Antibody Fv design against the bacterial septation protein SpoVG

SpoVG target sequence: MVESSEIQVARLFRVGKEGSKLKAFVDLSIGDSLIVKGFRVVEGEKGLFVGMPSQPGKDGKWYDAAFPTSKEKRQEISELILSAYQEEA

Starting Fv, numbered sequentially along each chain: VH: DVQLQESGPSLVKPSQTLSLTCSVTGDSITRDDWSWIRKFPGNRLEYMGYVFKNGIEIYNPSLKSRISITRDTSKNQYYLDLNSVTTEDTATYYCANINLEYWGQGTLVTVSA VL: DIVLTQSPATLSVTPGNSVSLSCRASQSVDIALHWYQQKSHESPRLLIKYDDYLESGIPSRFRGRGRGTRFRLSINSVETEDFGMYFCQQDSGSFFTFGGGTKLEIK

In silico complex, binder last:
Amino acid sequence: MVESSEIQVARLFRVGKEGSKLKAFVDLSIGDSLIVKGFRVVEGEKGLFVGMPSQPGKDGKWYDAAFPTSKEKRQEISELILSAYQEEA
Amino acid sequence: DVQLQESGPSLVKPSQTLSLTCSVTGDSITRDDWSWIRKFPGNRLEYMGYVFKNGIEIYNPSLKSRISITRDTSKNQYYLDLNSVTTEDTATYYCANINLEYWGQGTLVTVSA
Amino acid sequence: DIVLTQSPATLSVTPGNSVSLSCRASQSVDIALHWYQQKSHESPRLLIKYDDYLESGIPSRFRGRGRGTRFRLSINSVETEDFGMYFCQQDSGSFFTFGGGTKLEIK
């Protein structure tokens, strides 16, 4: 079982220009075994939020390639990523 | 301001280990992820490997088990070791952060008998 | 490994004209493609990240476009300071790779 403490930010790449809602791409490590790429930090109307890695389907719509198993786990992952994003460089 | 500087030998004999140091100033190496890149004669660039701040190391499969990247946080330095070099390892070696936003000036290493 | 193929290998242009450089990936990298400039005796310089996000300090005459496997770097009204090597680089796969480069030279 992967504990939440085994999930860490592996890489953060800040992007975005004035007026862009996309602020960064983030990769997470799961223990020492797996890197999950493609999390996004996005500016929404209620502040920053975290987008899950996603892929386009054949219908052109976007589907999560990875997702948390619960609302609580989503919040934990989001807080981890946003804390790393909001740290000074 | 973050600055990187490569140091090490400019000439290495075949079969020996190439060892390079990247000295980082202006910030702690614990705040970023770090990499080595090399440029061959003929202007081909190759990402050699990188180490994440959490200690995970990812290496170019073409270098197999010849490569090691390590850190010394007390000296604010990270290192490249490339074993069993051949003349095909002759290149300019750069250190850089993982996102390639900060680069060293590069150091030419020639592998020759 | 994801192979990036840049074309043409050399592009000759008169200053003031516009050019477009091509980078093709062997499999989709979505938008995870970056562009670098390297002039003689200098380290590479990041120009554009994630297809079309211009790095701070880079002139707006540089523009990226593409998604998936086909990408282009455009330079509108080339200036003399723009001559040099241009490389694409991907960070979508399990390991990062560079294209072979395009040399931009004066015609």

All structures here are computed, and the effect of each substitution is inferred from those predictions rather than measured.

1. The first variant changes VL tyrosine 53 to phenylalanine, in CDR-L2, where the ring lies against target Val15, Gly16 and Leu22. The substitution is predicted to be tolerated, with no gain, so the baseline stands. Phe53 keeps Val15 and Leu22 and trades Gly16 for Lys17, suggesting that the hydroxyl adds little.

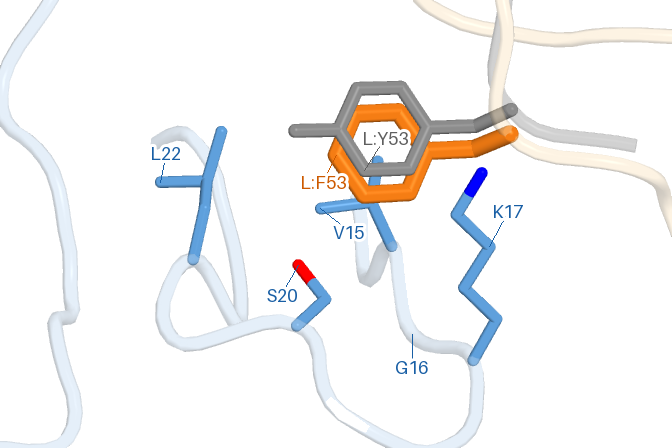
VL tyrosine 53 to phenylalanine beside target Val15, Gly16, Lys17, Ser20 and Leu22, with the old side chain gray, the new one orange and the target blue. In every panel, a dashed line is a polar contact in that particular model; the description keeps to bonds found in a majority of the models.

2. In CDR-H2, the substitution is VH asparagine 54 to serine. The amide hydrogen-bonds to target Gln8 and Ser29. This variant ranks level with the baseline and is not kept. The shorter serine only grazes both residues, so those bonds probably contribute little.

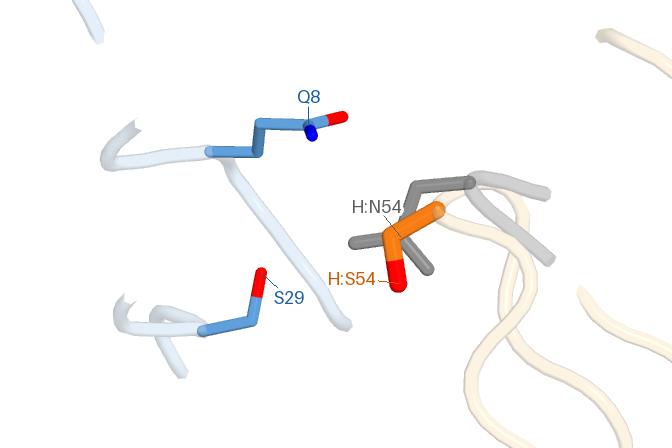
VH asparagine 54 to serine, with target Gln8 and Ser29.

3. Next is VL aspartate 91 to asparagine, in CDR-L3. Asp91 packs and forms a salt bridge with target Arg11, while its backbone hydrogen-bonds to target Lys37. Binding is predicted to weaken sharply, and Asp91 stays. No reliable pose emerges. Asparagine is nearly the same size but neutral, which points to the charge as essential.

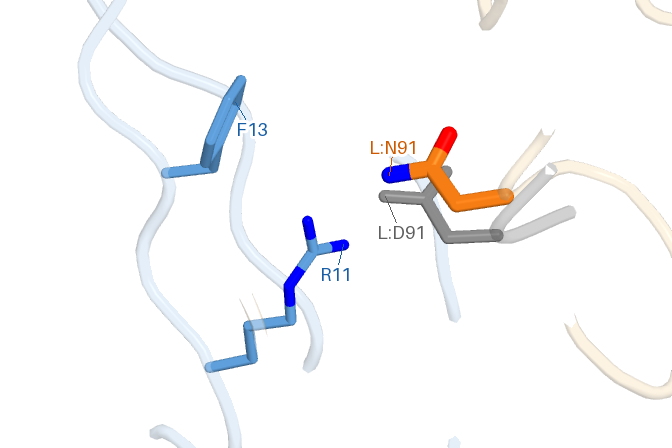
VL aspartate 91 to asparagine, with target Arg11 and Phe13.

4. This variant combines VL lysine 49 to tyrosine, tyrosine 50 to valine and serine 92 to glutamate. Framework Lys49 and CDR-L2 Tyr50 both cover target Phe13 and Val15. Lys49 also hydrogen-bonds to the target's Arg14 backbone, Tyr50 reaches its Phe25, and Ser92 brushes its Lys37. The combination is expected to reduce affinity and is dropped. The binding mode becomes uncertain, perhaps through disturbed packing around Phe13, but no single substitution can be blamed.

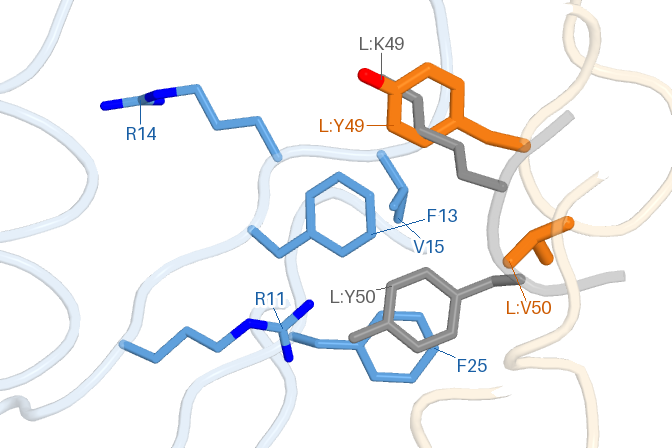
VL lysine 49 to tyrosine and tyrosine 50 to valine, with target Arg11, Phe13, Arg14, Val15 and Phe25.

5. Changing VH aspartate 27 to arginine reverses a CDR-H1 charge that hardly meets the target's C-terminal Ala89. Predicted binding is essentially unchanged, and so is the baseline. Arg27 finds no consistent partner, as fits a peripheral position.

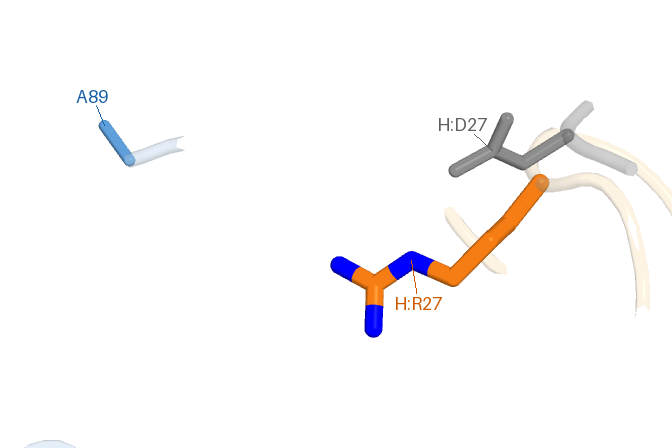
VH aspartate 27 to arginine, with target Ala89.

6. In CDR-H3, VH isoleucine 98 to tyrosine replaces a side chain resting on target Arg11. The variant ranks worse and is discarded. Tyr98 still packs there, so the contacts do not explain the loss, though a larger ring may fit less comfortably.

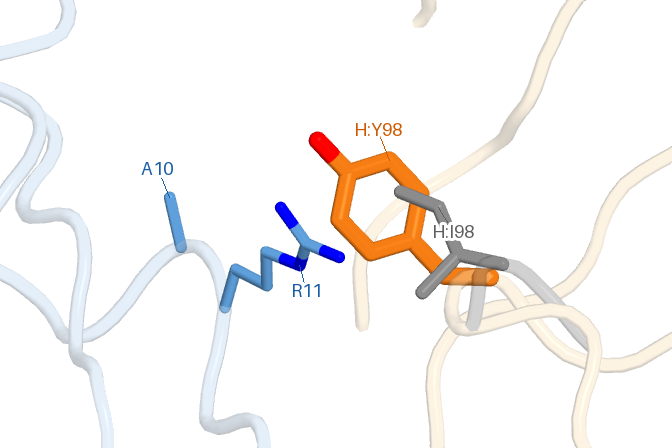
VH isoleucine 98 to tyrosine, with target Ala10 and Arg11.

7. Here VL lysine 49 to tryptophan, tyrosine 53 to threonine and aspartate 91 to leucine come together. Lys49 and Tyr53 line the target from Phe13 to Gly16, and Asp91 pairs with target Arg11. The set is predicted to destabilize the complex severely and is rejected. The Fv has no dependable placement. Given variant 3, losing the Asp91 charge could suffice, leaving the other effects unknown.

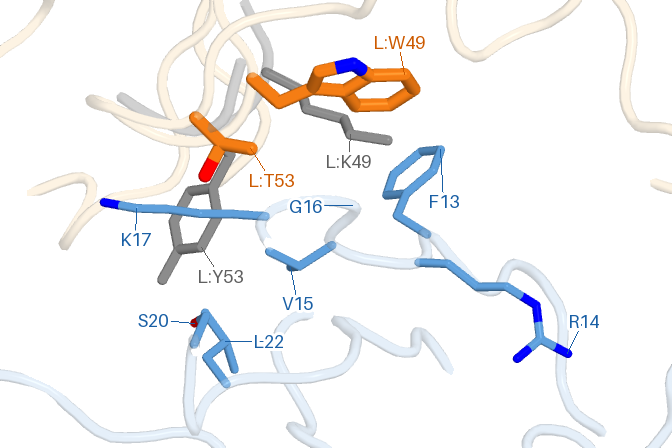
VL tyrosine 53 to threonine and lysine 49 to tryptophan, with target Phe13 through Lys17, Ser20 and Leu22.

8. The next variant joins VH asparagine 99 to tyrosine with VL tyrosine 50 to aspartate and serine 92 to tryptophan. Asn99, in CDR-H3, hydrogen-bonds to target Arg11 and the Leu12 backbone and packs against Phe13. Tyr50 covers target Phe13, Val15 and Phe25, while Ser92 skims Lys37. Expected affinity falls steeply, so none is retained. The pose is unresolved. Removing the amide and placing a charge on a hydrophobic patch are both plausible causes.

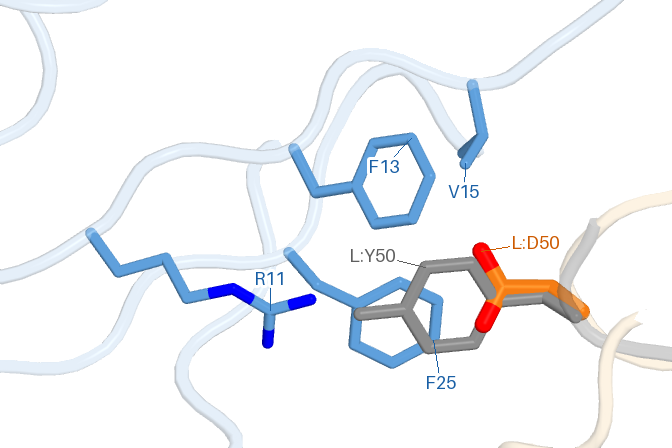
VL tyrosine 50 to aspartate, overlaid on the earlier design's pose, with target Arg11, Phe13, Val15 and Phe25.

9. VL serine 92 to glycine removes a CDR-L3 side chain in marginal contact with target Lys37. The prediction is neutral, and serine stays. Glycine makes the same faint contact, so the hydroxyl seems dispensable.

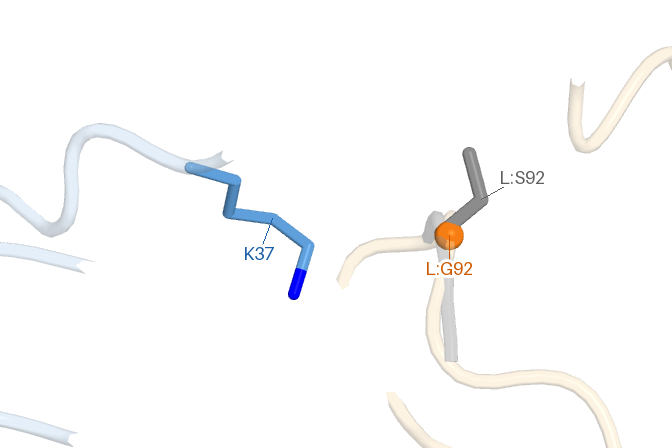
VL serine 92 to glycine, with target Lys37.

10. This variant combines VH aspartate 33 to serine, VH phenylalanine 52 to tyrosine and VL serine 92 to arginine. Asp33, in CDR-H1, grazes target Ala10 and Arg11. Phe52, in CDR-H2, packs against both and Ile35, and Ser92 brushes target Lys37. Together they are predicted to strengthen binding, and the variant becomes the baseline. Ser33 hydrogen-bonds to the Ala10 backbone, Tyr52 keeps Ala10 and Ile35 but leaves Arg11, and Arg92 lightly meets target Lys37, Ser54 and Gln55. The new bond may help, but credit belongs to the set.

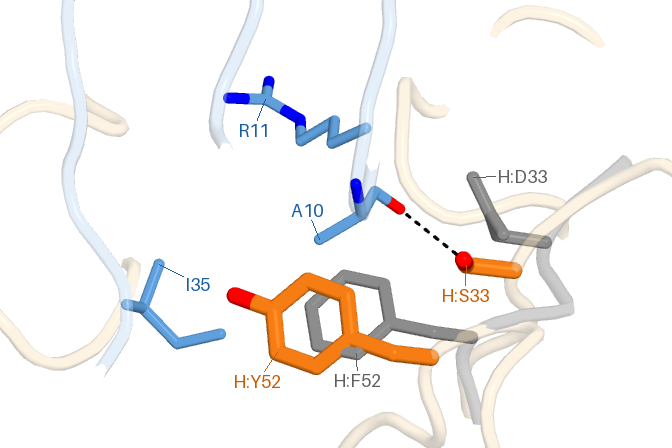
VH phenylalanine 52 to tyrosine and aspartate 33 to serine, with target Ala10, Arg11 and Ile35.

11. VL tyrosine 53 to phenylalanine returns on this baseline, where the tyrosine packs only against target Val15. The ranking again hardly moves, and tyrosine remains. Phe53 adds target Gly16 and Leu22, so extra contact along this loop apparently brings little.

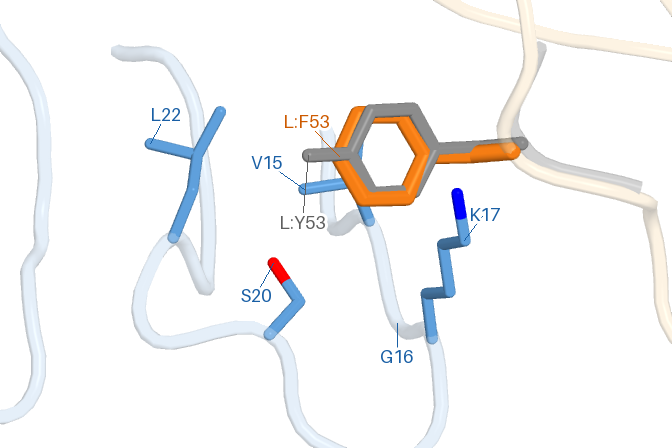
VL tyrosine 53 to phenylalanine, with target Val15, Gly16, Lys17, Ser20 and Leu22.

12. VH asparagine 99 to tryptophan alters the residue that bonds to target Arg11 and Leu12 and touches Phe13. It is predicted to be highly damaging and is discarded. Trp99 packs against all three but loses the hydrogen bonds. VL His34 also loses target Phe13, and VL Lys49 loses Arg14 and Val15. New packing elsewhere, including VL Asp30 on target Trp62, does not compensate. The bulky ring probably displaces its neighbors as well as removing polar anchoring.

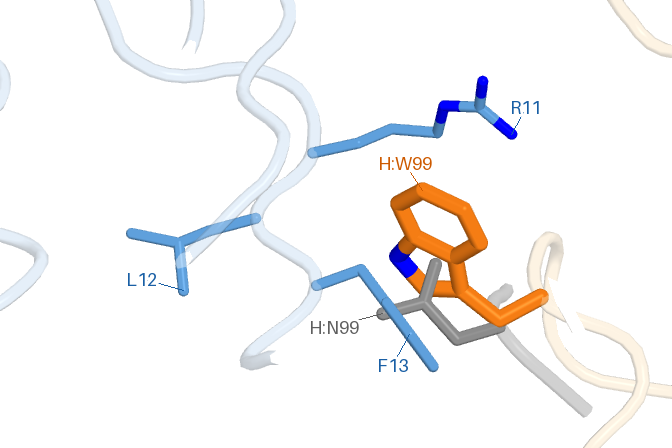
VH asparagine 99 to tryptophan, with target Arg11, Leu12 and Phe13.

13. VL aspartate 52 to glutamate lengthens a CDR-L2 residue that has no regular target contact. The substitution is expected to enhance affinity and joins the baseline. Glu52 also stays clear of the target, while VH Tyr52 now packs against target Arg11. Any benefit appears indirect, and the contacts leave its cause unclear.

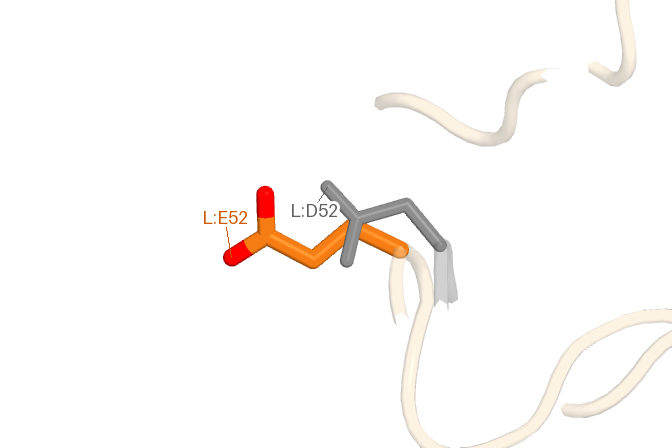
VL aspartate 52 to glutamate, with no target residue near enough to draw.

14. In CDR-L3, VL phenylalanine 96 to glutamine replaces a ring packed against target Arg11. The change is predicted to stabilize the complex and is carried forward. Gln96 only skims Arg11, and VL Asp91 stops packing against that arginine but keeps their salt bridge and adds one to target Lys37. VL Arg92 gains a hydrogen bond to the target's Ser54 backbone. A slimmer, polar side chain may let the loop settle into better polar pairings.

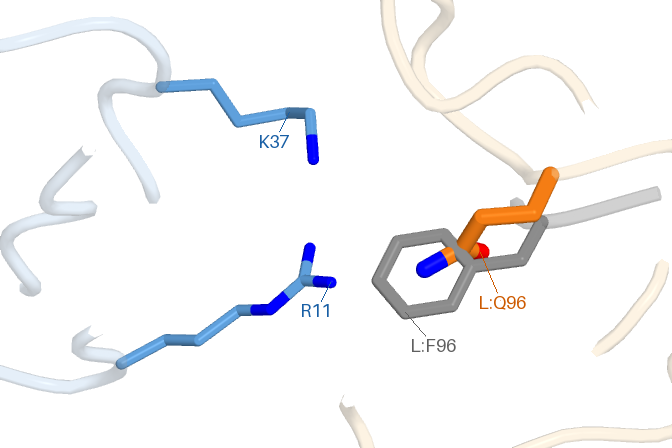
VL phenylalanine 96 to glutamine, with target Arg11 and Lys37.

15. This variant brings together VH isoleucine 56 to threonine, VH isoleucine 98 to phenylalanine and VL tyrosine 50 to valine. Ile56, in CDR-H2, touches target Asp32, Ile98 touches Arg11, and Tyr50 spans Phe13, Val15 and Phe25. It ranks far worse, leaving the baseline in place. Thr56 loses contact, Phe98 stays on Arg11, and Val50 gives up Phe13. VL Ala32 picks up Phe25, but VL Asp91 loses its bridge to target Lys37. Several losses may add up, and their shares cannot be separated.

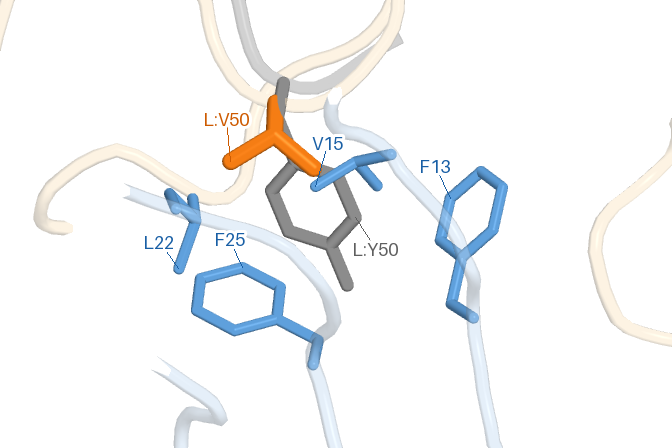
VL tyrosine 50 to valine, with target Phe13, Val15, Leu22 and Phe25.

16. VL tyrosine 50 to arginine swaps the ring lying across target Phe13, Val15 and Phe25. Weaker binding is predicted, so Tyr50 stays. Arginine reaches the same residues but brings positive charge close to target Arg11, and repulsion is a likely cost. VL Asp91 regains packing on Arg11 but loses its Lys37 bridge, while VH Tyr52 leaves Arg11 and VL Asp30 leaves target Trp62.

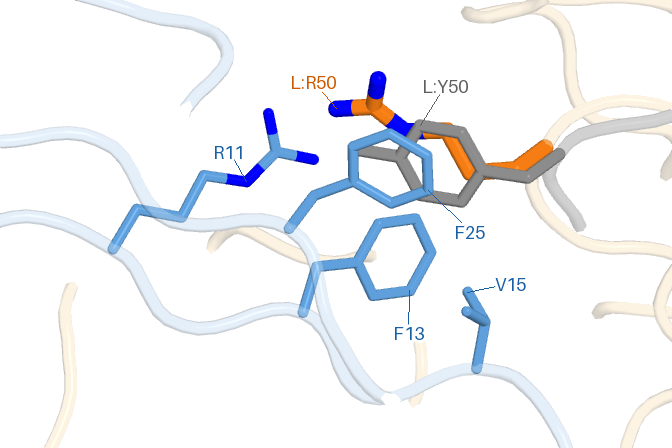
VL tyrosine 50 to arginine, with target Arg11, Phe13, Val15 and Phe25.

17. VL tyrosine 50 to proline puts a compact ring over the same target Phe13, Val15 and Phe25 patch. This is expected to reduce affinity and is not adopted. Pro50 keeps both phenylalanines but misses Val15, and VL Tyr53 loses target Leu22, although VH Ile56 gains target Ile35. Proline probably covers too little surface and may constrain the loop.

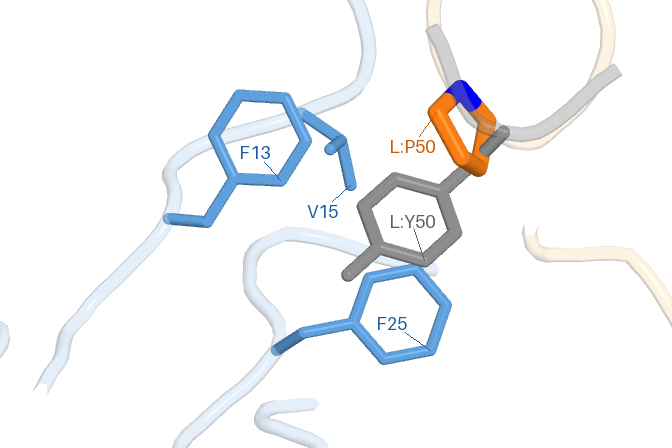
VL tyrosine 50 to proline, with target Phe13, Val15 and Phe25.

The best design is variant 14, which ranks far above the start and has a confidently predicted interface. It carries VH Ser33 and Tyr52 with VL Glu52, Arg92 and Gln96.

Final sequence: VH: DVQLQESGPSLVKPSQTLSLTCSVTGDSITRDSWSWIRKFPGNRLEYMGYVYKNGIEIYNPSLKSRISITRDTSKNQYYLDLNSVTTEDTATYYCANINLEYWGQGTLVTVSA VL: DIVLTQSPATLSVTPGNSVSLSCRASQSVDIALHWYQQKSHESPRLLIKYDEYLESGIPSRFRGRGRGTRFRLSINSVETEDFGMYFCQQDRGSFQTFGGGTKLEIK

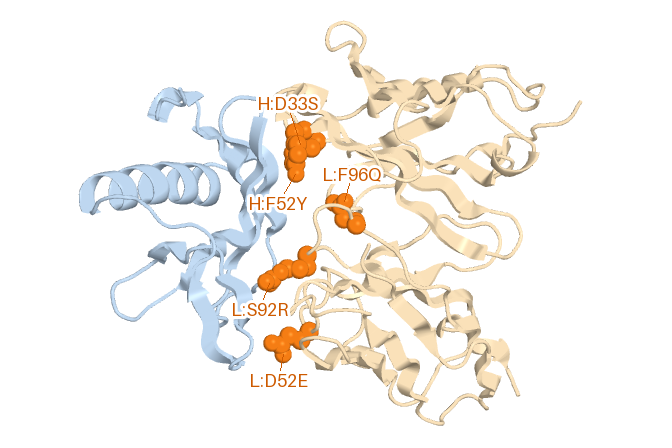
The final complex, with the target pale blue, the Fv pale orange and the side chains that differ from the start as orange spheres.

For this target, the predictions favor polar anchoring at Arg11 beside aromatic coverage of Phe13, Val15 and Phe25. VL 91 needs its negative charge, which pairs with target Arg11 and Lys37, and glutamine is preferred to phenylalanine nearby at VL 96. VH 99 suits a small amide that can bond to Arg11 and the Leu12 backbone, with isoleucine beside it at VH 98. Tyrosine at VL 50 spans the hydrophobic patch, alongside VL Lys49, which was only ever replaced in combinations.

The models also favor VH Ser33, VH Tyr52 and VL Arg92 as a set, and VL Glu52 for unclear reasons. VH 27, VH 54 and VL 53 accept the substitutions tried. To preserve predicted binding, avoid neutralizing VL 91, putting large rings at VH 98 or 99, or giving VL 50 a small or positively charged side chain.